# Mutating a nanobody against a Cytomitobacter YqgE/AlgH family protein

The target is a YqgE/AlgH family protein from Cytomitobacter, possibly a single domain of it.

Target sequence: MIWYSSSVYSFPNFKNHKSQKGSFLAASPFITNKTLQNAVIVILECNESIVSAVKINQTKLKQEEYCSYPMYDGGLSDHKKILLLHSGDKKLANTNQLTEDIFVTDMDETTQFYPKKYYAVPGCMSWMYEDFMKEVKNSEWIPVMGSSKLVFDTPIIKRWHEAYRSCGIRPELIQREYAIN

Starting nanobody, numbered sequentially along the chain: QVQLVESGGGSVQAGGSLRLSCAASGNTDRLKTMGWFRQGPGKEREGVASINTRFGVTYYTDSVKGRFTISQDNAKNTIYLQMNSLKPEDTAMYFCAGMGVSLLGSTDVDVFDYWGRGTQVTVSS

Predicted complex (target, then binder):
């Protein structure tokens, strides 16, 4: 058995997973890197060359004096690019739809735009496409179900567990396959 | 268990050049991104350059862009930092680092899992 659960849950099969814009993934419970541990990400762009994503469960950043948006660190690079994650009641010409009810808009400091639910996400995570797909196939990132509730209404510290719960998984019960071999 | 060993540090006059080497040994398949970091006197450790080892994609901080070049020789499990046009501000302990995640463009200290002991670079006026 490639993946083994010692209790009720089994790990999803990832052989046929194809990440796309709006896909949600959660860090494996076995990732120990301090910045990536318990991360939940949503894919912004996925093409044959590059995958980019933002983290939705990092701690709040210091509020800038001239920025009215709550800011949460989205990743490890490109911090000059600020994305607003938001609900679909308001849109701009540069708004992109991630899911049925989750949207993203590139912001600058002169834009005033206040949908019903929103927060800013400076920074992002990027991979070469082949590297990202290998990480998913190696179960380092686990496909999960996202929702507007997860992104906007769930406390940050609960999002990782809630993402797994959306798939019927209790991550504390998962046995690491690598340790068996 | 990954071991990273830096070499090539030393003293040089401003405007000079040095080439640092970092040899990796052990479970080097875990080294998907490698990089160079530095810590000057009284300063925090900061990123200098990084490289995705599979595709060779590089990233540099603004202060070294155009002067420093990161490169690799995967047959020898070694990365290099060619440092040209050195300035006194480049004086620091230089560290080799690696991580098991293939993220592009990262020079964040907290993301890197494996560290060498460092090699001193001193640039005199």
């Amino acid at each position: 058995m490639i993946w083994y659960s010692s209790s009720v849950y089994s790990f999803p099969n990832f052989k046929n997973h194809k990440s796309q814009k709006g896909s949600f993934l959660a860090a494996s419970p076995f990732i120990t890197n301090k910045t990536l541990q318990n991360a939940v990400i949503v894919i912004l762009e996925c093409n044959e060359s590059i995958v980019s994503a933002v983290k939705i469960n990092q701690t709040k950043l210091k509020q800038e004096e001239y920025c009215s948006y709550p800011m949460y660190d989205g990743g490890l690079s490109d911090h000059k690019k600020i994305l607003l994650l938001h609900s679909g009641d308001k849109k701009l010409a540069n708004t992109n739809q991630l899911t049925e009810d989750i949207f993203v808009t590139d912001m600058d400091e002169t834009t005033q735009f206040y949908p019903k639910k929103y927060y800013a996400v400076p920074g992002c995570m990027s991979w070469m496409y082949e590297d990202f797909m290998k990480e998913v196939k190696n179960s380092e990132w686990i496909p999960v179900m996202g929702s507007s509730k997860l992104v906007f209404d769930t406390p940050i510290i609960k999002r990782w567990h809630e993402a797994y719960r959306s798939c019927g998984i209790r991550p504390e019960l998962i046995q690491r396959e690598y340790a068996i071999n | 268990q990954v071991q990273l060993v830096e070499s090539g540090g030393g003293s040089v006059q401003a405007g000079g050049s040095l080439r640092l080497s970092c040899a990796a040994s052990g479970n080097t398949d875990r080294l998907k991104t490698m990089g160079w970091f530095r810590q000057g006197p009284g300063k925090e450790r900061e990123g200098v350059a990084s490289i995705n080892t599979r595709f060779g994609v590089t990233y540099y901080t603004d202060s070294v862009k155009g002067r420093f070049t990161i490169s690799q020789d995967n047959a020898k499990n070694t990365i290099y930092l060619q440092m040209n046009s050195l300035k006194p501000e480049d004086t620091a302990m230089y560290f080799c680092a690696g991580m098991g995640v293939s993220l592009l463009g990262s020079t964040d200290v907290d993301v890197f899992d494996y560290w060498g002991r460092g090699t001193q670079v001193t640039v005199s006026s």

All structures and outcomes here are computed predictions, and none has been tested experimentally.

## V111R

The binder's V111, in CDR3, rests against target T35 and L76 while its backbone hydrogen-bonds to N33. What happens when arginine takes its place?

The candidate ranks far worse than the parent sequence, here the starting nanobody, and is dropped. It cannot be placed reliably on the target. A long, charged side chain is probably a poor substitute for a compact one beside a leucine.

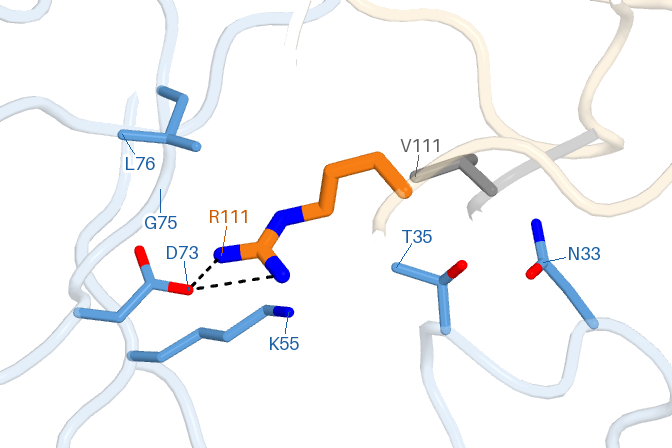
V111R near target N33, T35 and L76, with the old side chain gray, the new one orange and target residues blue. Dashes in these pictures mark polar contacts in a single prediction; the text counts only contacts that most of the models share.

## F55Y+L103K

In CDR2, F55 lies against target M128, E130 and D131, while L103 in CDR3 meets L76, M125 and W127. Can these positions take tyrosine and lysine together?

The pair is predicted to be severely damaging and is discarded. No dependable binding arrangement emerges. Putting lysine's charge among hydrophobic residues is the likelier cause, but the tyrosine's effect cannot be separated from it.

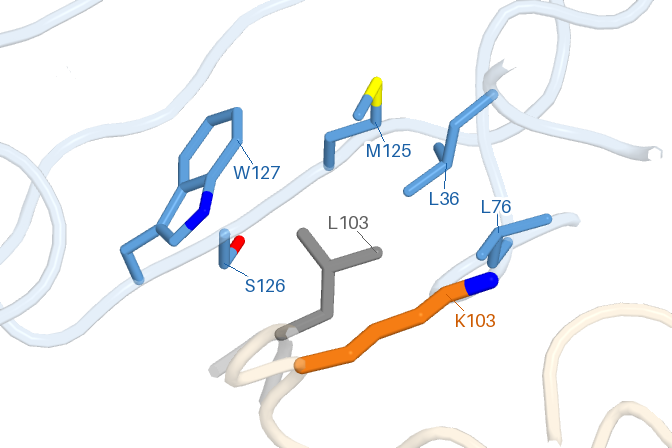
L103K, laid onto the earlier design's pose, with target L36, L76, M125 and W127.

## S106V

The binder's S106 only grazes target L76. How does valine fare at this CDR3 position?

It ranks better, and S106V joins the parent sequence. Valine settles against L76, and its branched hydrocarbon side chain plausibly offers the leucine more surface than serine does.

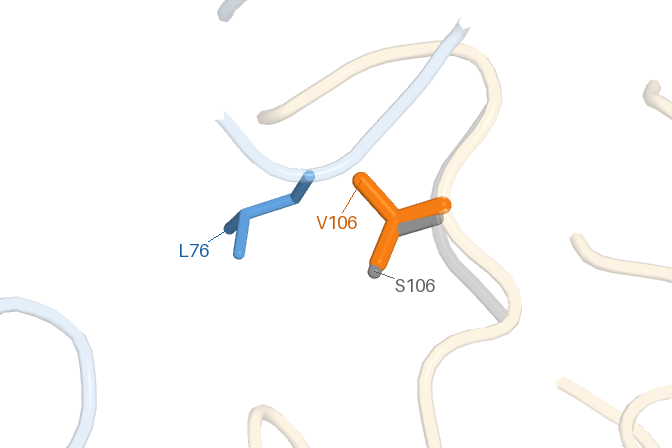
S106V beside target L76.

## V106W

With the binder's V106 now leaning on target L76, what does the much larger tryptophan do there?

This candidate ranks far worse, so valine stays. Tryptophan only skims L76 and S77. Binder T107 gains contact with L76, but D110 loses its backbone hydrogen bond to target T35, and D113 no longer nestles against N33. The ring seems too large to seat itself without disturbing the rest of CDR3.

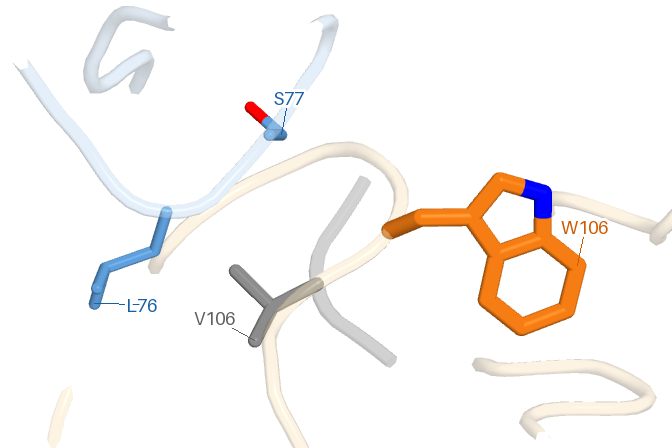
V106W with target L76 and S77.

## V101T

V101 in CDR3 touches target L36. Threonine has nearly the same shape, with a hydroxyl replacing one methyl. Does that difference matter?

The mutation is predicted to be tolerated, ranking about level with the parent sequence, and is not adopted. Threonine keeps the L36 contact and adds a hydrogen bond to target E135. That bond may merely repay the cost of drawing a hydroxyl out of water.

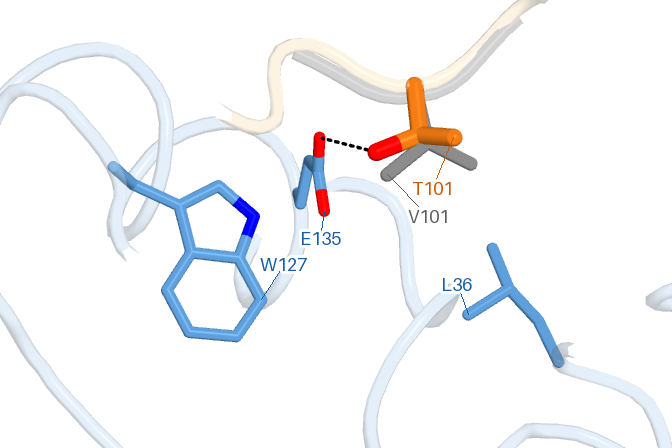
V101T among target L36, W127 and E135.

## G105Y

The binder's G105 has no side chain and only brushes target L76 and S77. What follows from putting a tyrosine here?

G105Y is predicted to be advantageous and is carried forward. The tyrosine lies against S126, on a target strand. The added contact may explain the gain, although replacing a flexible glycine could also steady CDR3.

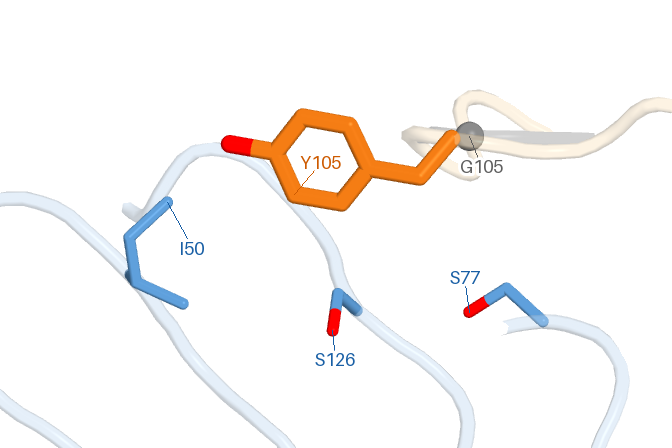
G105Y with target I50, S77 and S126.

## S102L

In the parent sequence, binder S102 sits against target D131 and hydrogen-bonds to E135 through both backbone and side chain. Can leucine stand in for it?

The ranking falls sharply, and serine is retained. Leucine still touches D131, but the bonds to E135 vanish and binder L103 loses contact with target M125. New contacts from binder R54 to E130 and from the L104 backbone to S77 do not compensate. This acidic stretch of helix apparently suits a small hydrogen-bond donor.

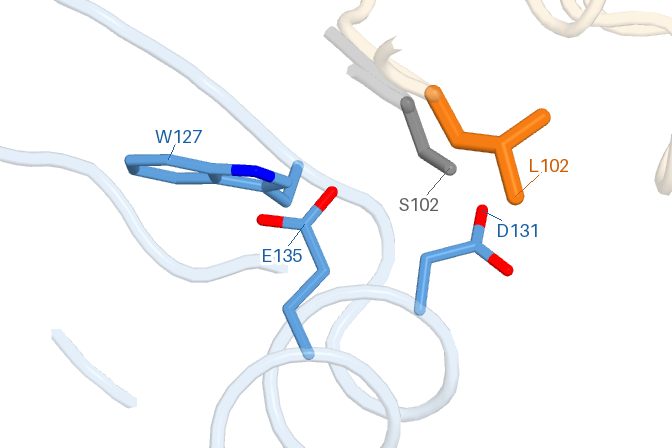
S102L with target W127, D131 and E135.

## L103I+D108S

Binder L103 is surrounded by target L36, L76, M125 and W127, whereas D108 makes only glancing contact with L76. What comes of isoleucine at the first position and serine at the second?

The ranking is essentially unchanged, and neither mutation is kept. Isoleucine reaches the same hydrophobic residues, and serine remains as peripheral as aspartate. The patch seems to accept either leucine isomer, though opposing effects of the two mutations could be cancelling.

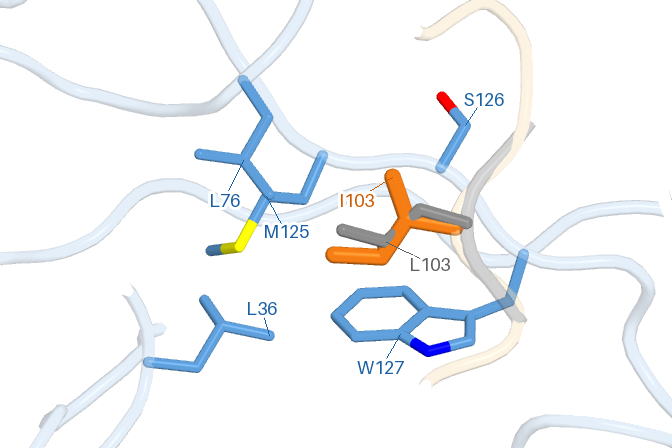
L103I among target L36, L76, M125 and W127.

## S102M

Binder S102 still touches target D131 and hydrogen-bonds to E135. How does methionine, unbranched and more flexible than leucine, behave there?

It too ranks far worse and is set aside. Methionine preserves the D131 contact and the backbone bond to E135, and binder R54 gains contact with target K134, but the side-chain bond to E135 is gone. Both replacements remove the hydroxyl and add bulk, so either change could be responsible.

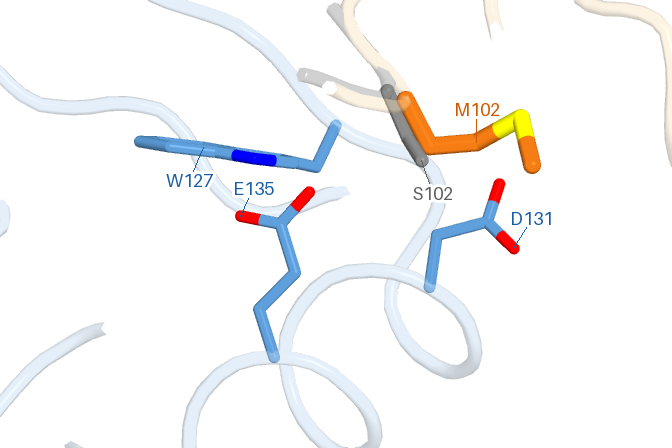
S102M with target W127, D131 and E135.

## N52Y

N52 in CDR2 hydrogen-bonds to target D131. Tyrosine can also donate a hydrogen bond, from the end of a large ring. Are the two interchangeable?

The swap is predicted to be highly damaging, so asparagine remains. Tyrosine does bond to D131 and also touches M128. However, binder F55 loses its contacts with E130 and D131, and S102 loses its backbone bond to E135. The longer side chain probably pushes its neighbours away from the target helix.

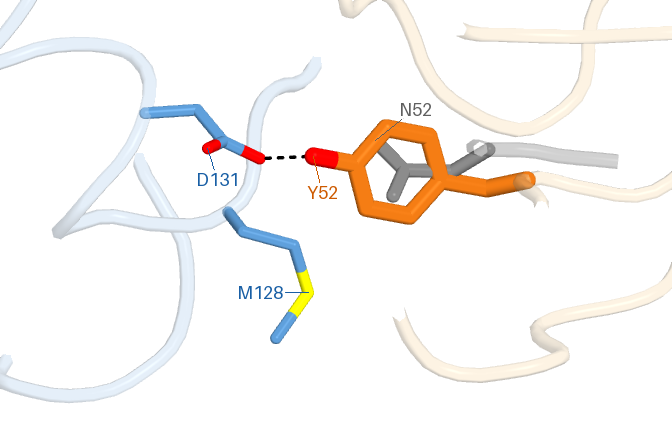
N52Y beside target M128 and D131.

## R54K+V101I

Binder R54 forms salt bridges with target E130 and D131, close to the similarly charged K134, and V101 touches L36. What do two conservative mutations, to lysine and isoleucine, add up to?

Together they rank worse, and both are left behind. Lysine keeps the salt bridges without the close approach to K134, and isoleucine still meets L36. The losses lie elsewhere: binder S102's side-chain bond to E135, D110's backbone bond to T35 and D113's packing against N33. A small shift of CDR3 could account for this, but neither mutation can be singled out.

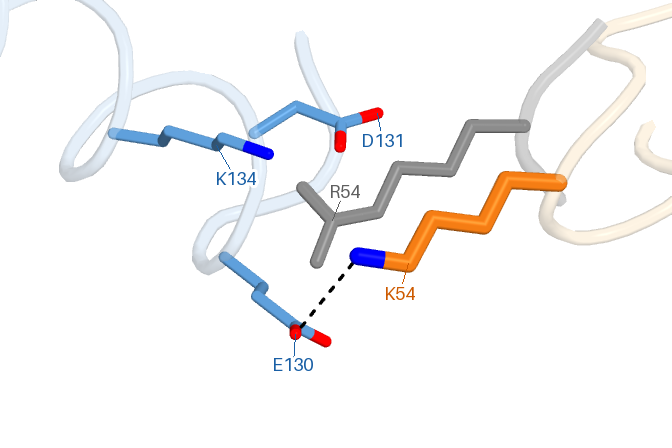
R54K with target E130, D131 and K134.

## V57L

V57 in CDR2 sits against target M128. What is the effect of leucine, one carbon larger?

The candidate ranks worse, leaving valine in place. Despite its size, leucine hardly reaches M128. Valine branches closer to the backbone, which may put its methyl groups just where the methionine lies.

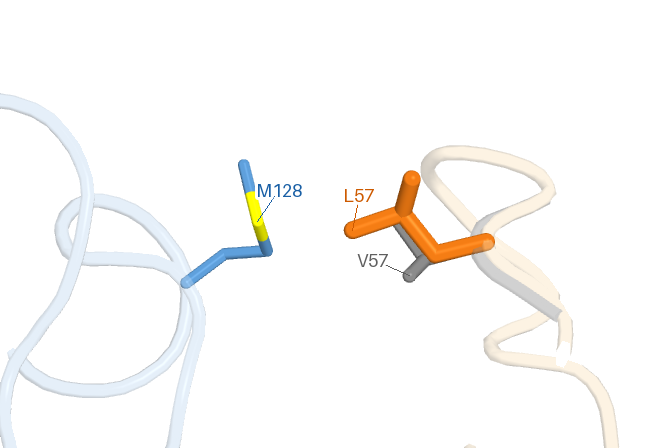
V57L beside target M128.

## L104I

Binder L104 makes a backbone-to-backbone hydrogen bond with target S126, and lies along S126, W127 and M128. Does moving its branch point, to give isoleucine, make a difference?

L104I ranks better and enters the parent sequence. Isoleucine keeps the same contacts, while binder L103 loses touch with L76 and Y105 with S126, so the contacts do not explain the gain. One possibility is that isoleucine, branched next to the backbone, favors the extended shape needed to pair with a strand.

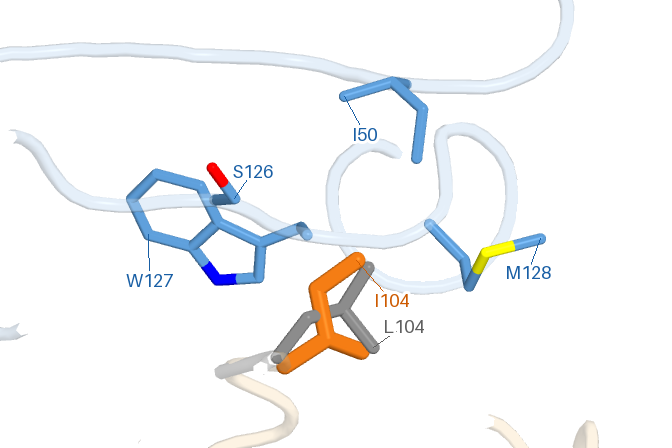
L104I with target I50, S126, W127 and M128.

## I104F

The binder's I104 now holds the backbone bond to target S126 and covers the strand through M128. How does the aromatic phenylalanine compare?

It is predicted to be very damaging and is rejected. The model finds no convincing placement for the nanobody. Hydrophobicity alone is evidently insufficient, and a rigid ring may not fit where the two backbones must come close.

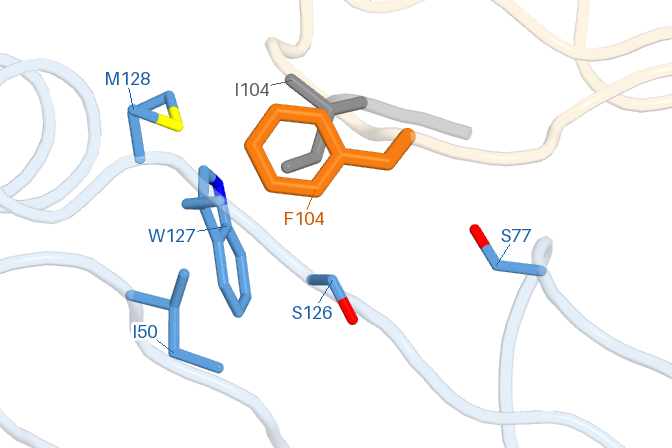
I104F with target I50, S77, S126, W127 and M128.

## G100S+V106T

Binder G100 has no consistent contact with the target, and in the current parent sequence V106 only grazes L76. What happens when they become serine and threonine?

The pair is predicted to be advantageous, and both mutations are kept. S100 lightly brushes target N33, while T106 hydrogen-bonds to the backbone of L76. Binder Y59 also gains contact with target D78, T107 hydrogen-bonds to D78, and D108 settles against L76. Threonine may anchor this loop by combining valine's shape with a hydroxyl, but S100 could share the credit.

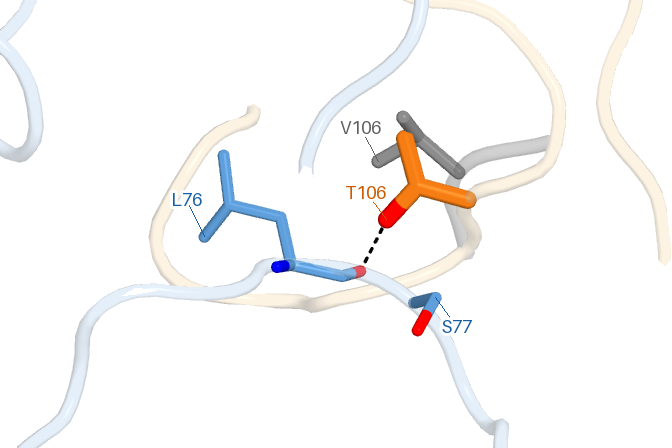
V106T with target L76 and S77.

## I104T+T107R

Binder I104 lines the target strand from S126 to M128, and T107 hydrogen-bonds to D78. How do threonine at 104 and arginine at 107 perform together?

This candidate ranks far worse and is not taken forward. Its position on the target is too uncertain to read contacts from. Threonine shares isoleucine's branching but offers less hydrophobic surface, and arginine, though opposite in charge to D78, may be too long. Either could be at fault.

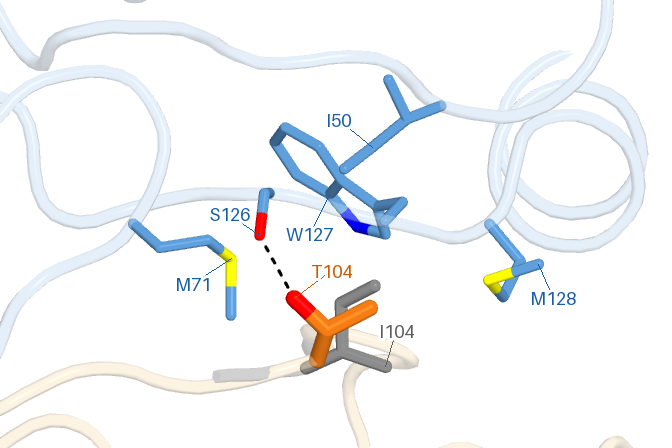
I104T with target I50, M71, S126, W127 and M128.

## The resulting design

The best design is the G100S+V106T candidate, which differs from the start by G100S+L104I+G105Y+S106T, all in CDR3. It ranks far better than the starting nanobody, and its interface is predicted with confidence.

Final sequence: QVQLVESGGGSVQAGGSLRLSCAASGNTDRLKTMGWFRQGPGKEREGVASINTRFGVTYYTDSVKGRFTISQDNAKNTIYLQMNSLKPEDTAMYFCAGMSVSLIYTTDVDVFDYWGRGTQVTVSS

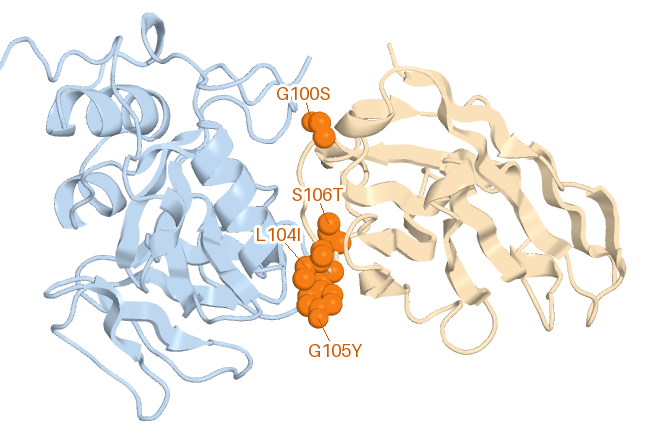
The final complex, with the target pale blue, the binder pale orange and side chains that differ from the start as orange spheres.

## What this target wants from a binder

Along the target strand from M125 to M128, the predictions favor medium-sized aliphatic side chains: leucine or isoleucine at binder position 103, and isoleucine at 104, whose backbone pairs with S126. F55 and a compact V57 cover M128. Tyrosine is preferred to glycine at 105, although its contact with S126 does not persist.

At the acidic helix, the predictions favor short hydrogen-bond donors, with binder N52 facing D131 and S102 facing E135. The positive charge of R54 complements E130 and D131.

Against the target loops, small side chains are favored: valine or threonine at binder position 101 beside L36, V111 against T35 and L76, and threonines at 106 and 107 bonding to the L76 backbone and D78. Serine at 100 accompanies T106, though its own contribution is unknown. Binder D110 and D113 add hydrogen bonds to T35 and N33.

The predictions argue against bulky replacements at binder positions 52, 102 and 106, phenylalanine at 104, leucine at 57 and arginine at 111. Lysine at 103, threonine at 104 and arginine at 107 are also suspect, though each appears only in a pair. A new contact is worth having only if the neighbouring ones that matter survive it.